User: My target is dihydrolipoamide acyltransferase from Clostridia, possibly a single domain of it: MEKAQLLNTTFTFEQVVTEDMTASKGVPGTPDVFGTPMLVMMVENTCFKCMAQAAEEGEVSVGVTVDITHSSPTPVGMKVVCTAKVEKVDKKILTFSFEVKDEAGVIGTGTHVRAYVQKAKIEAKAAAKFNK

The starting binder is this nanobody: QVQLQESGGGLEQPGGSLRLSCATSGVDLDEYFVGWYRQAPGKQRELVATFLSRSAWSYADFVEGRFTISRDNAKNTVYLQMNGLRPEDTAVYYCHAGEYRERTGLVDRYWGQGTQVTVSS

This is the structural model for those sequences.
């Protein structure tokens, strides 16, 4: 599958909010509702699986930017659904728009940019920082 | 051993409907990318719709809400409900299974024999 064929495709991922996904689990004292870091992770996972379809041998994707507005709280036990669309394909860089809803409506929107990289090369580049 | 067998193709009128079935064996429907591609004469094979996991799926832009992918895990079968058929949907439709490994991504692809869908103009 060519990377350009991903343009304008849509991707949907759903999950139920668990207690491990709350803001208070990550930052004590915050509310017991679906945490913003977990919303970001949901968006990244959705977009990662999208890009896996056109990955070459040894390629994975990594996040470049996340621009998100988290606008409404969601309780534990409620379903959340992320829908993402590939808005741009620039060689190995993809731009996504996304919307996340719970059972009452929109809870998050934004854009996300990811790049294809060779997994082994990125890991080696990171490890090489210990040498300088 | 992965096996994929399509059925349900045929001739339809514009605006008509067809339901394609893909019987699978040796495929983990919750972990593999399992779905449908199509190839029209003189064109490259292109994605129609696919599951990406138990809880994730994708549709190509041209589907425009007309097709619905579904599955029955008890029967090891994936379906494509095709409504609002158009002449440009004429193609051979292939079931596809992509073996997905969390640490390495898609490692192997498997294809069925294809089923012909023809929409008269």
């Amino acid at each position: 599958m060519e990377k350009a064929q991903l343009l304008n495709t849509t991707f949907t991922f759903e999950q139920v909010v668990t207690e491990d996904m709350t803001a208070s689990k990550g930052v004590p004292g915050t509310p017991d509702v679906f945490g913003t870091p977990m919303l970001v992770m949901m968006v990244e996972n959705t977009c990662f699986k999208c890009m896996a379809q056109a990955a070459e041998e040894g390629e994975v994707s990594v996040g470049v930017t996340v621009d998100i507005t988290h606008s409404s709280p969601t309780p534990v036990g409620m379903k959340v659904v992320c829908t993402a669309k590939v808005e741009k394909v620039d060689k190995k860089i993809l731009t996504f728009s996304f919307e996340v809803k719970d059972e009452a409506g929109v809870i998050g929107t934004g854009t996300h940019v990811r790049a294809y990289v060779q997994k082994a090369k990125i890991e080696a580049k990171a490890a090489a920082k210990f040498n300088k | 051993q992965v096996q994929l067998q399509e059925s349900g193709g045929g001739l339809e009128q514009p605006g008509g409907s067809l339901r394609l079935s893909c019987a699978t064996s040796g495929v983990d429907l919750d972990e593999y990318f399992v779905g449908w591609y199509r190839q029209a004469p003189g064109k490259q094979r292109e994605l129609v719709a696919t599951f990406l996991s138990r809880s994730a799926w994708s549709y190509a832009d041209f589907v425009e809400g007309r097709f619905t992918i579904s599955r029955d895990n008890a029967k090891n079968t994936v379906y494509l409900q095709m409504n609002g058929l158009r002449p440009e949907d004429t193609a051979v439709y292939y079931c596809h299974a992509g073996e997905y490994r969390e640490r390495t991504g898609l490692v192997d692809r498997y294809w069925g024999q294809g089923t012909q869908v023809t929409v008269s103009s």

Where does it sit?

Expert: It spans a target strand and a neighbouring helix. With each chain numbered sequentially, not by an antibody scheme, the binder's CDR2 residues S55, W57 and Y59 pair backbone to backbone with target E14, T12 and T10. Binder F33, L52, Y100 and L106 lie against the helix around target F48, K49, A52 and Q53. All structures and effects here come from comparing computed predictions, not from measurements.

User: I'm curious whether swapping in F33N and L52I leaves the target bound more firmly than the starting design does.

Expert: No, far less firmly, by prediction. F33 in CDR1 rests on target A52 and Q53, and L52 in CDR2 on target F11, K49 and Q53. The variant cannot be placed reliably. Losing an aromatic ring and reshaping the leucine may spoil that packing, but neither swap can be singled out.

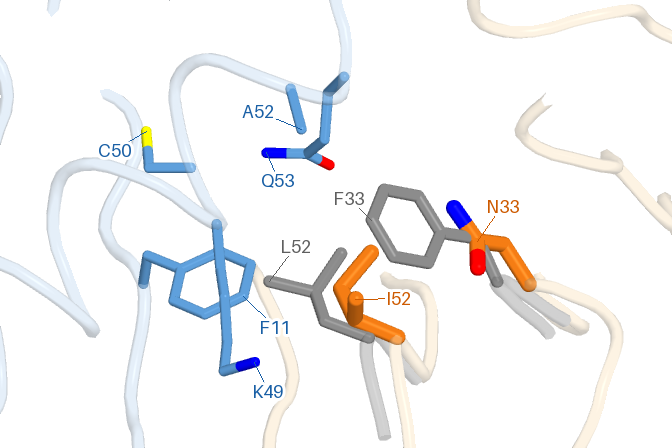
L52I and F33N near target F11, K49, A52 and Q53, with old side chains gray, new ones orange and target residues blue. These views use one predicted model apiece and draw its polar contacts as dashes; the text goes by what most predictions agree on, which may be fewer bonds.

User: Would G98L with L106T strengthen the binder's grip?

Expert: Yes, predicted binding strengthens, and this becomes the current lead. Both sit in CDR3. L98 reaches target Q53, where glycine made no steady contact, while T106 gives up target A52 and only grazes target E57. Binder Y100 gains packing on target A52 and A55 and a hydrogen bond to the target E59 backbone, perhaps because the smaller threonine leaves it room.

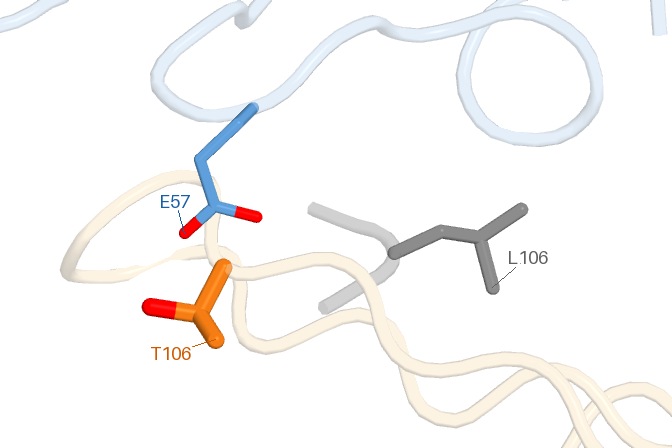
L106T beside target E57, with the old binder laid onto the new pose.

User: Would you keep or drop a variant with Y59R and Y100W?

Expert: Drop it; predicted binding suffers. R59 in CDR2 keeps the backbone pairing with target T10 and adds a hydrogen bond there. W100 covers target F48, A52 and V60, but loses target A55 and the bond to target E59. The missing tyrosine hydroxyl is a plausible cause, though the swaps came together.

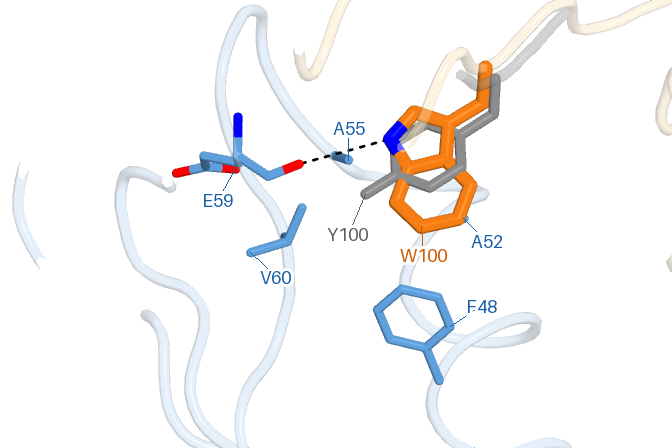
Y100W among target F48, A52, A55, E59 and V60.

User: Should G105S with R109L be considered a downgrade from the current lead?

Expert: Yes, a large predicted downgrade. In CDR3, G105 pairs its backbone with target G58, and R109 hydrogen-bonds to the target Q53 backbone. No trustworthy binding arrangement emerges after the swaps. Leucine cannot make arginine's bond, and serine may resist a shape glycine allows, so either could contribute.

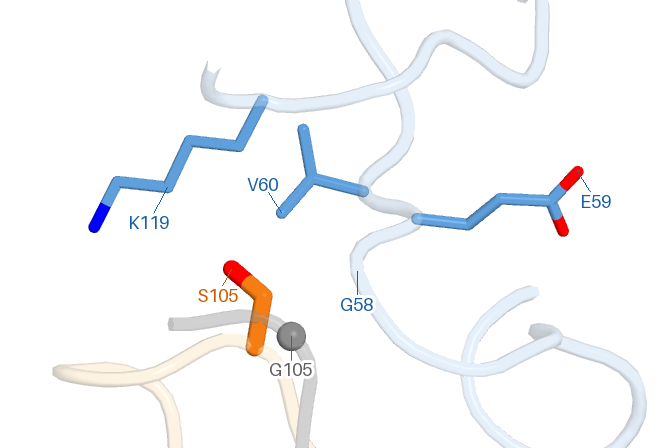
G105S near target G58, E59, V60 and K119.

User: Would S55V with G105D hurt how this binder sticks?

Expert: Yes, it's predicted to hurt badly. V55 retains serine's contacts with target F13 and E14. D105 keeps the bond to target G58, adds packing around target V60 and forms a salt bridge with target K119. However, binder Y100 loses its hold on target A52, A55 and E59, which may cost more than the salt bridge returns.

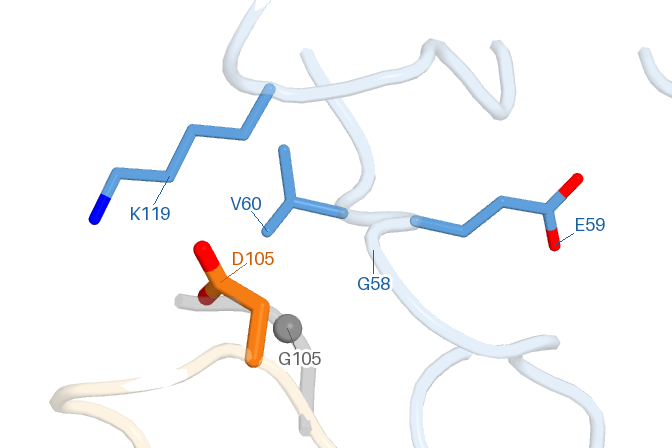
G105D near target G58, E59, V60 and K119.

User: Does S55T leave the target bound more firmly than the current lead does?

Expert: No, about as firmly in the model, so serine stays. Threonine preserves the backbone pairing with target E14 and adds another hydrogen bond to it, but stops touching target F13. The gain and loss seem to cancel.

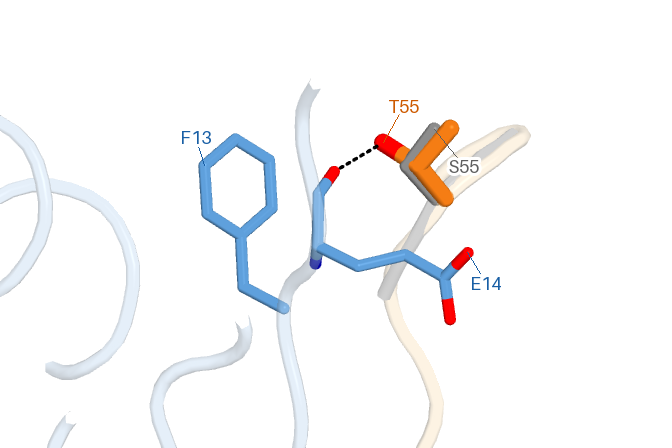
S55T beside target F13 and E14.

User: Would F33I with R103K tighten the grip?

Expert: No, predicted binding stays roughly where it was, and neither is adopted. I33 only brushes target K49, A52 and Q53, where the ring made full contact. In CDR3, K103 keeps the bond to target K119, which uses the binder's backbone. Binder L52 picks up target C50, while binder S55 loses packing on target E14. The ring at binder position 33 appears dispensable here.

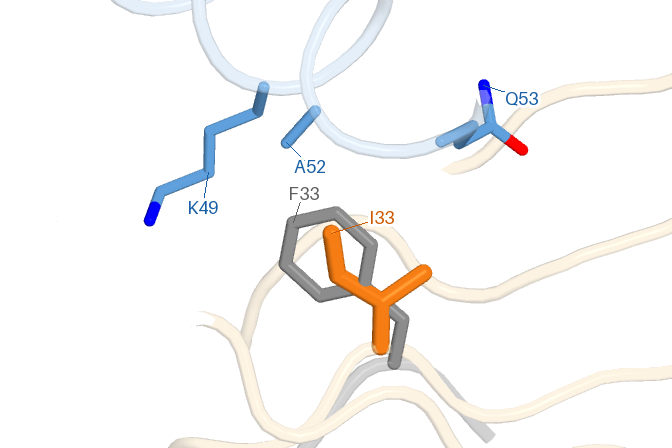
F33I beside target K49, A52 and Q53.

User: Would you keep Y100N or drop it?

Expert: Drop it; binding is expected to suffer greatly. Tyrosine lies across target F48, A52 and A55 and bonds to the target E59 backbone, whereas asparagine scarcely reaches target A52. Binder V107 also loses its backbone bond to target E57. This step isolates Y100 and suggests that a short polar side chain cannot replace its ring and reach.

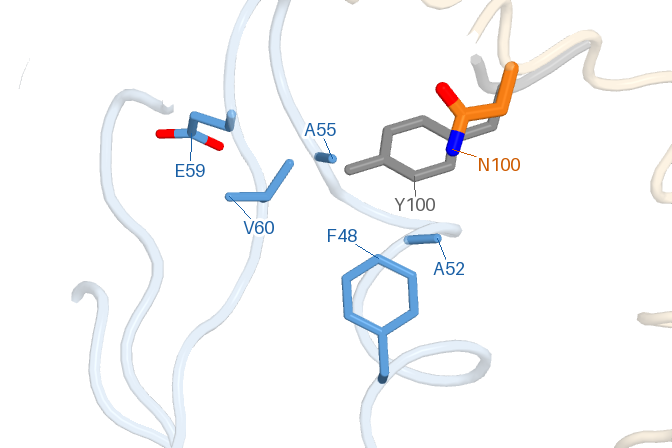
Y100N among target F48, A52, A55, E59 and V60.

User: Is F33Y a downgrade?

Expert: No, it's essentially a lateral move in the prediction, and the current lead stands. The ring still covers target K49, A52 and Q53. Its new hydroxyl bonds to the target K49 backbone without a clear benefit.

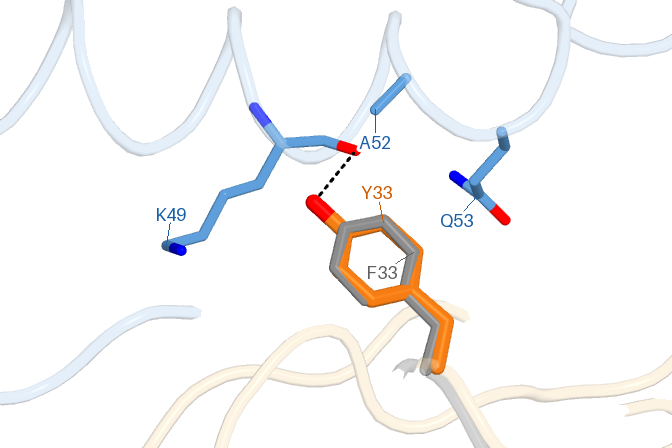
F33Y beside target K49, A52 and Q53.

User: Would Y100K hurt?

Expert: Yes, severely, according to the prediction, which no longer settles on a dependable complex. Lysine has length, but it probably cannot reproduce a flat ring's fit on the nonpolar patch of target F48, A52 and A55.

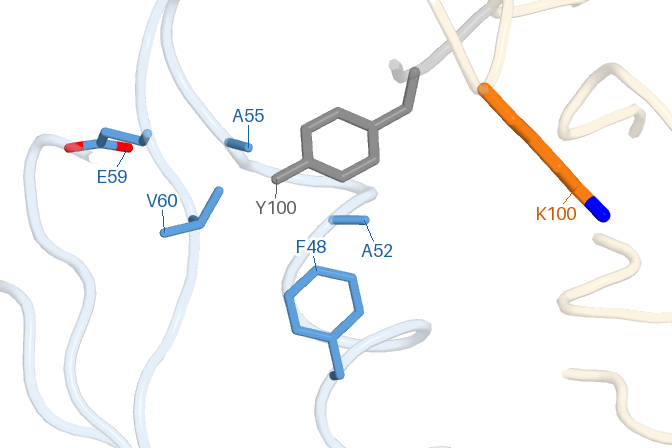
Y100K laid onto the earlier design's pose, near target F48, A52, A55, E59 and V60.

User: I'm curious whether E102P leaves the target held more firmly.

Expert: Yes, more firmly as modelled, making it the current lead. This CDR3 position touches target F48 both before and after. The gains lie further along, where binder V107 now rests against target E56 and E57, although binder D108 comes near the like charge of target E57. Proline may steady the loop in a shape that suits this surface.

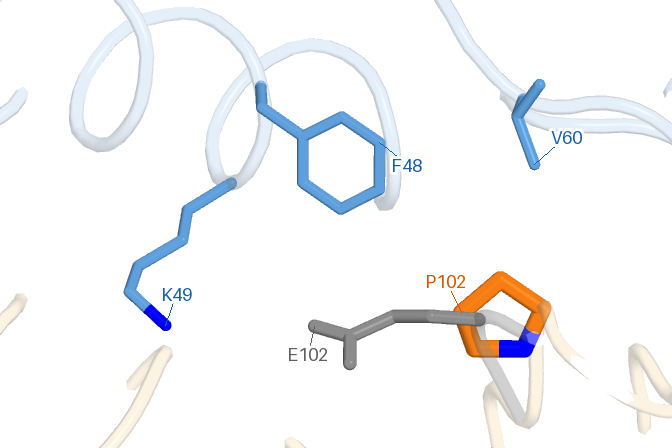
E102P near target F48, K49 and V60.

User: Would F33Y with P102A strengthen the grip?

Expert: No, computed binding hardly moves, so the current lead stays. Y33 touches target A52 and Q53 as phenylalanine does. A102 trades proline's packing on target F48 for glancing contact with target F48, V60 and K119. Since alanine is tolerated in this pair, the previous gain may owe something to removing glutamate, and not only to rigidity.

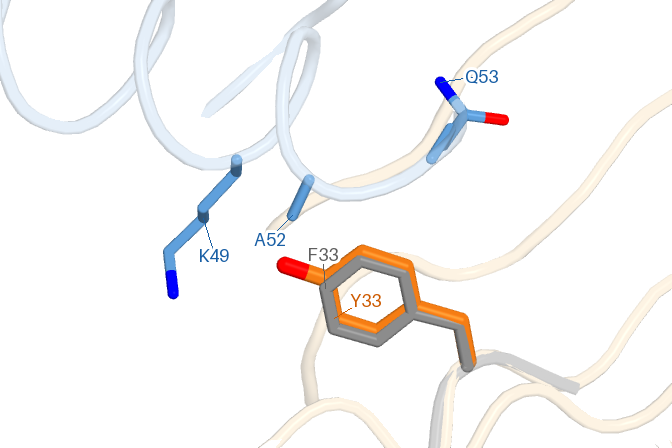
F33Y near target K49, A52 and Q53.

User: Keep or drop Y100R with R109K?

Expert: Drop it; predicted binding suffers heavily, and the binder has no reliable placement. The swaps replace both the ring on target F48, A52 and A55 and the arginine bonded to target Q53. Earlier steps make losing Y100 a likely cause, leaving the effect of R109K unknown.

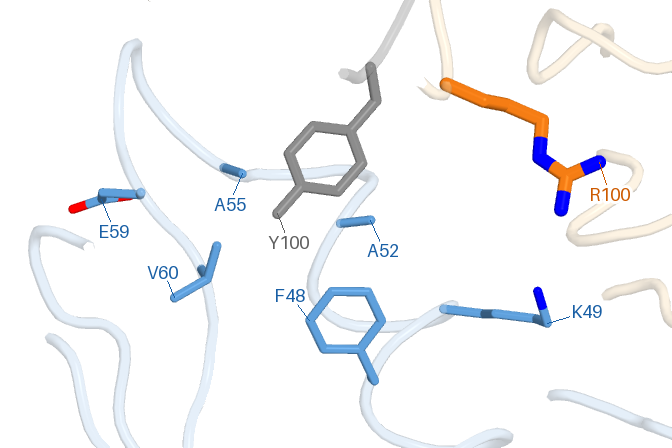
Y100R laid onto the earlier design's pose, near target F48, A52, A55 and E59.

User: Is S55T a downgrade now that the binder carries P102?

Expert: No, it's again predicted to be a sideways move and is left out. Threonine once more exchanges contact with target F13 for an extra bond to target E14, with the backbone pairing intact.

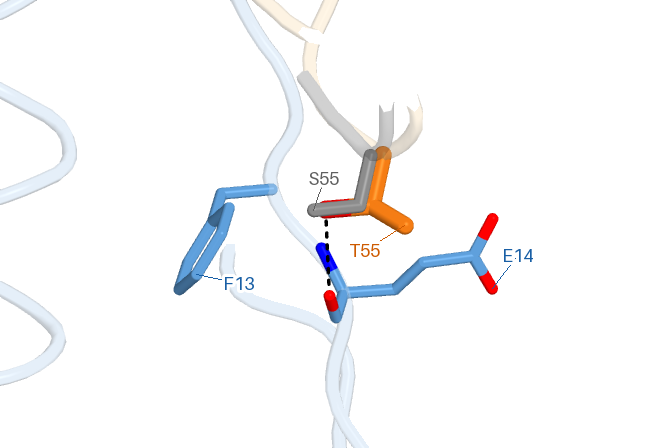
S55T next to target F13 and E14.

User: Would R109G hurt how the binder sticks?

Expert: Yes, it's predicted to hurt a great deal. Glycine loses the bond to the target Q53 backbone and makes no lasting contact. Binder V107 also loses its packing on target A55 and its bond to target E57. Binder D108 no longer sits near that glutamate's like charge, but any relief is insufficient. Arginine seems to hold this stretch of CDR3 in place.

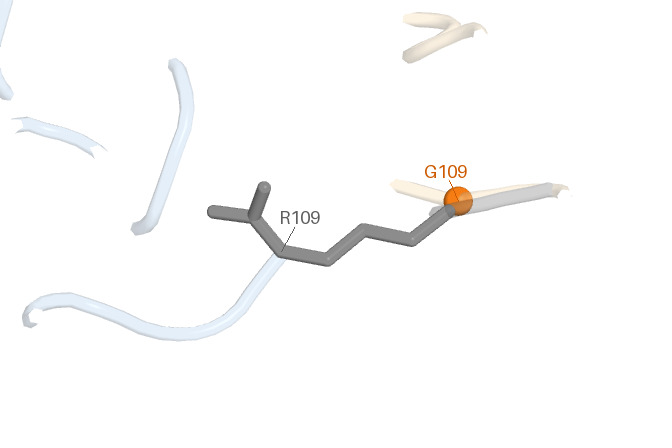
R109G with the old binder laid onto the new pose and no target residue near enough to draw.

User: Do F33Y and R54E together leave the target bound more firmly?

Expert: Yes, more firmly by prediction, and both enter the current lead. Y33 keeps target A52 and Q53, adds target F11 and K49, and bonds to the latter's backbone. E54 in CDR2 only skims target E14, where arginine had no steady contact. Binder A56 shifts from target F13 to F11, binder R109 gains a bond to target A55, and binder L52 releases target Q53. F33Y was neutral earlier, so R54E or the combination may matter, though E54's own contacts don't explain why.

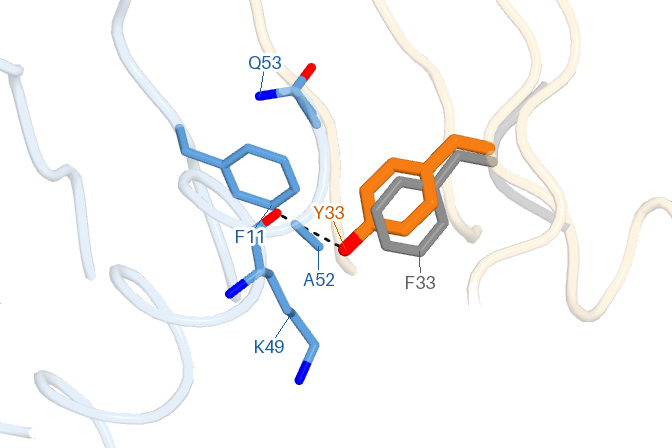
F33Y among target F11, K49, A52 and Q53.

User: Would A56F with Y100M strengthen the grip?

Expert: No, the modelled grip weakens sharply, with no convincing complex. A56 in CDR2 fits against target F11 and K49, where phenylalanine may be too bulky. Methionine lacks the ring and hydroxyl that binder Y100 uses on target F48 and E59. Either swap could be responsible.

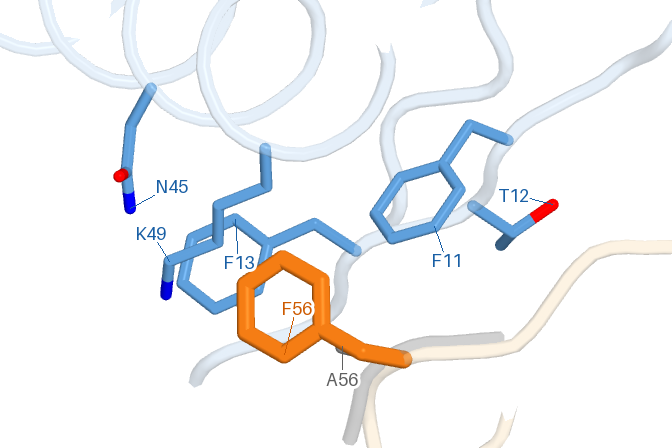
A56F near target F11, T12, F13, N45 and K49.

User: Would you keep A56T with P102E?

Expert: Drop it; expected binding falls steeply. T56 keeps target F11 but loses target K49. E102 still touches target F48, yet binder V107 loses its packing on target E56 and E57, and binder R109 its bond to target A55. The V107 change reverses what E102P brought, which implicates glutamate without clearing threonine.

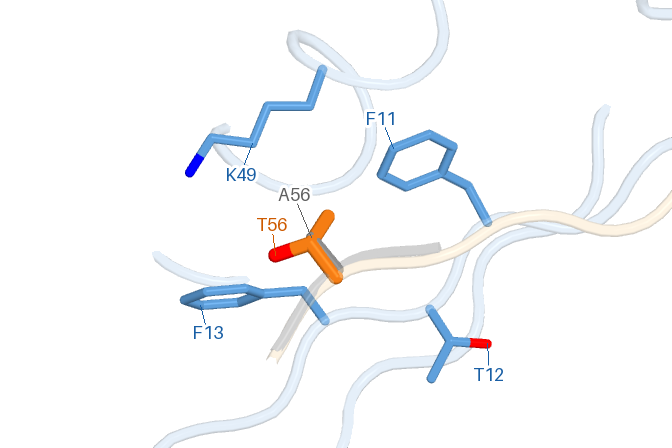
A56T near target F11, T12, F13 and K49.

User: Which design comes out best, and what does this target want?

Expert: The best carries F33Y, R54E, G98L, E102P and L106T. It has a confidently modelled interface and is predicted to bind far better than the start: QVQLQESGGGLEQPGGSLRLSCATSGVDLDEYYVGWYRQAPGKQRELVATFLSESAWSYADFVEGRFTISRDNAKNTVYLQMNGLRPEDTAVYYCHALEYRPRTGTVDRYWGQGTQVTVSS

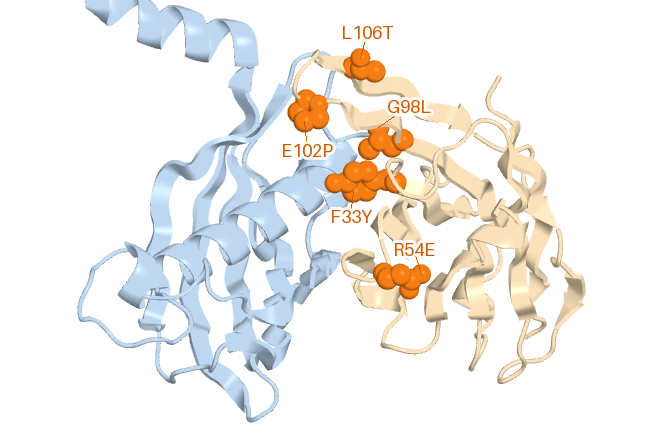
The final complex, with the target pale blue, the binder pale orange and side chains that differ from the start as orange spheres.

The predictions favor two CDR3 anchors. One is tyrosine at binder position 100, with its ring on target F48, A52 and A55 and a hydrogen bond to the target E59 backbone. The other is arginine at 109, bonding to the backbone of target Q53 and A55. Every variant replacing either fares worse. Between them, the favored loop has proline or possibly alanine at 102, glycine at 105 against target G58, and V107 along target A55 to E57. Binder L98 and T106 help as a pair.

In CDR2, the favored design pairs its backbone with target T10, T12 and E14, accepts serine or threonine at 55 and keeps a small alanine at 56. Binder position 33 tolerates phenylalanine, tyrosine or isoleucine, with tyrosine improving the design only alongside E54.

The predictions argue against glutamate at binder position 102 and, from paired swaps only, against larger residues at 56 or 105 and against N33 with I52. Above all, they discourage gaining a hydrogen bond or salt bridge at the expense of the contacts made by binder Y100.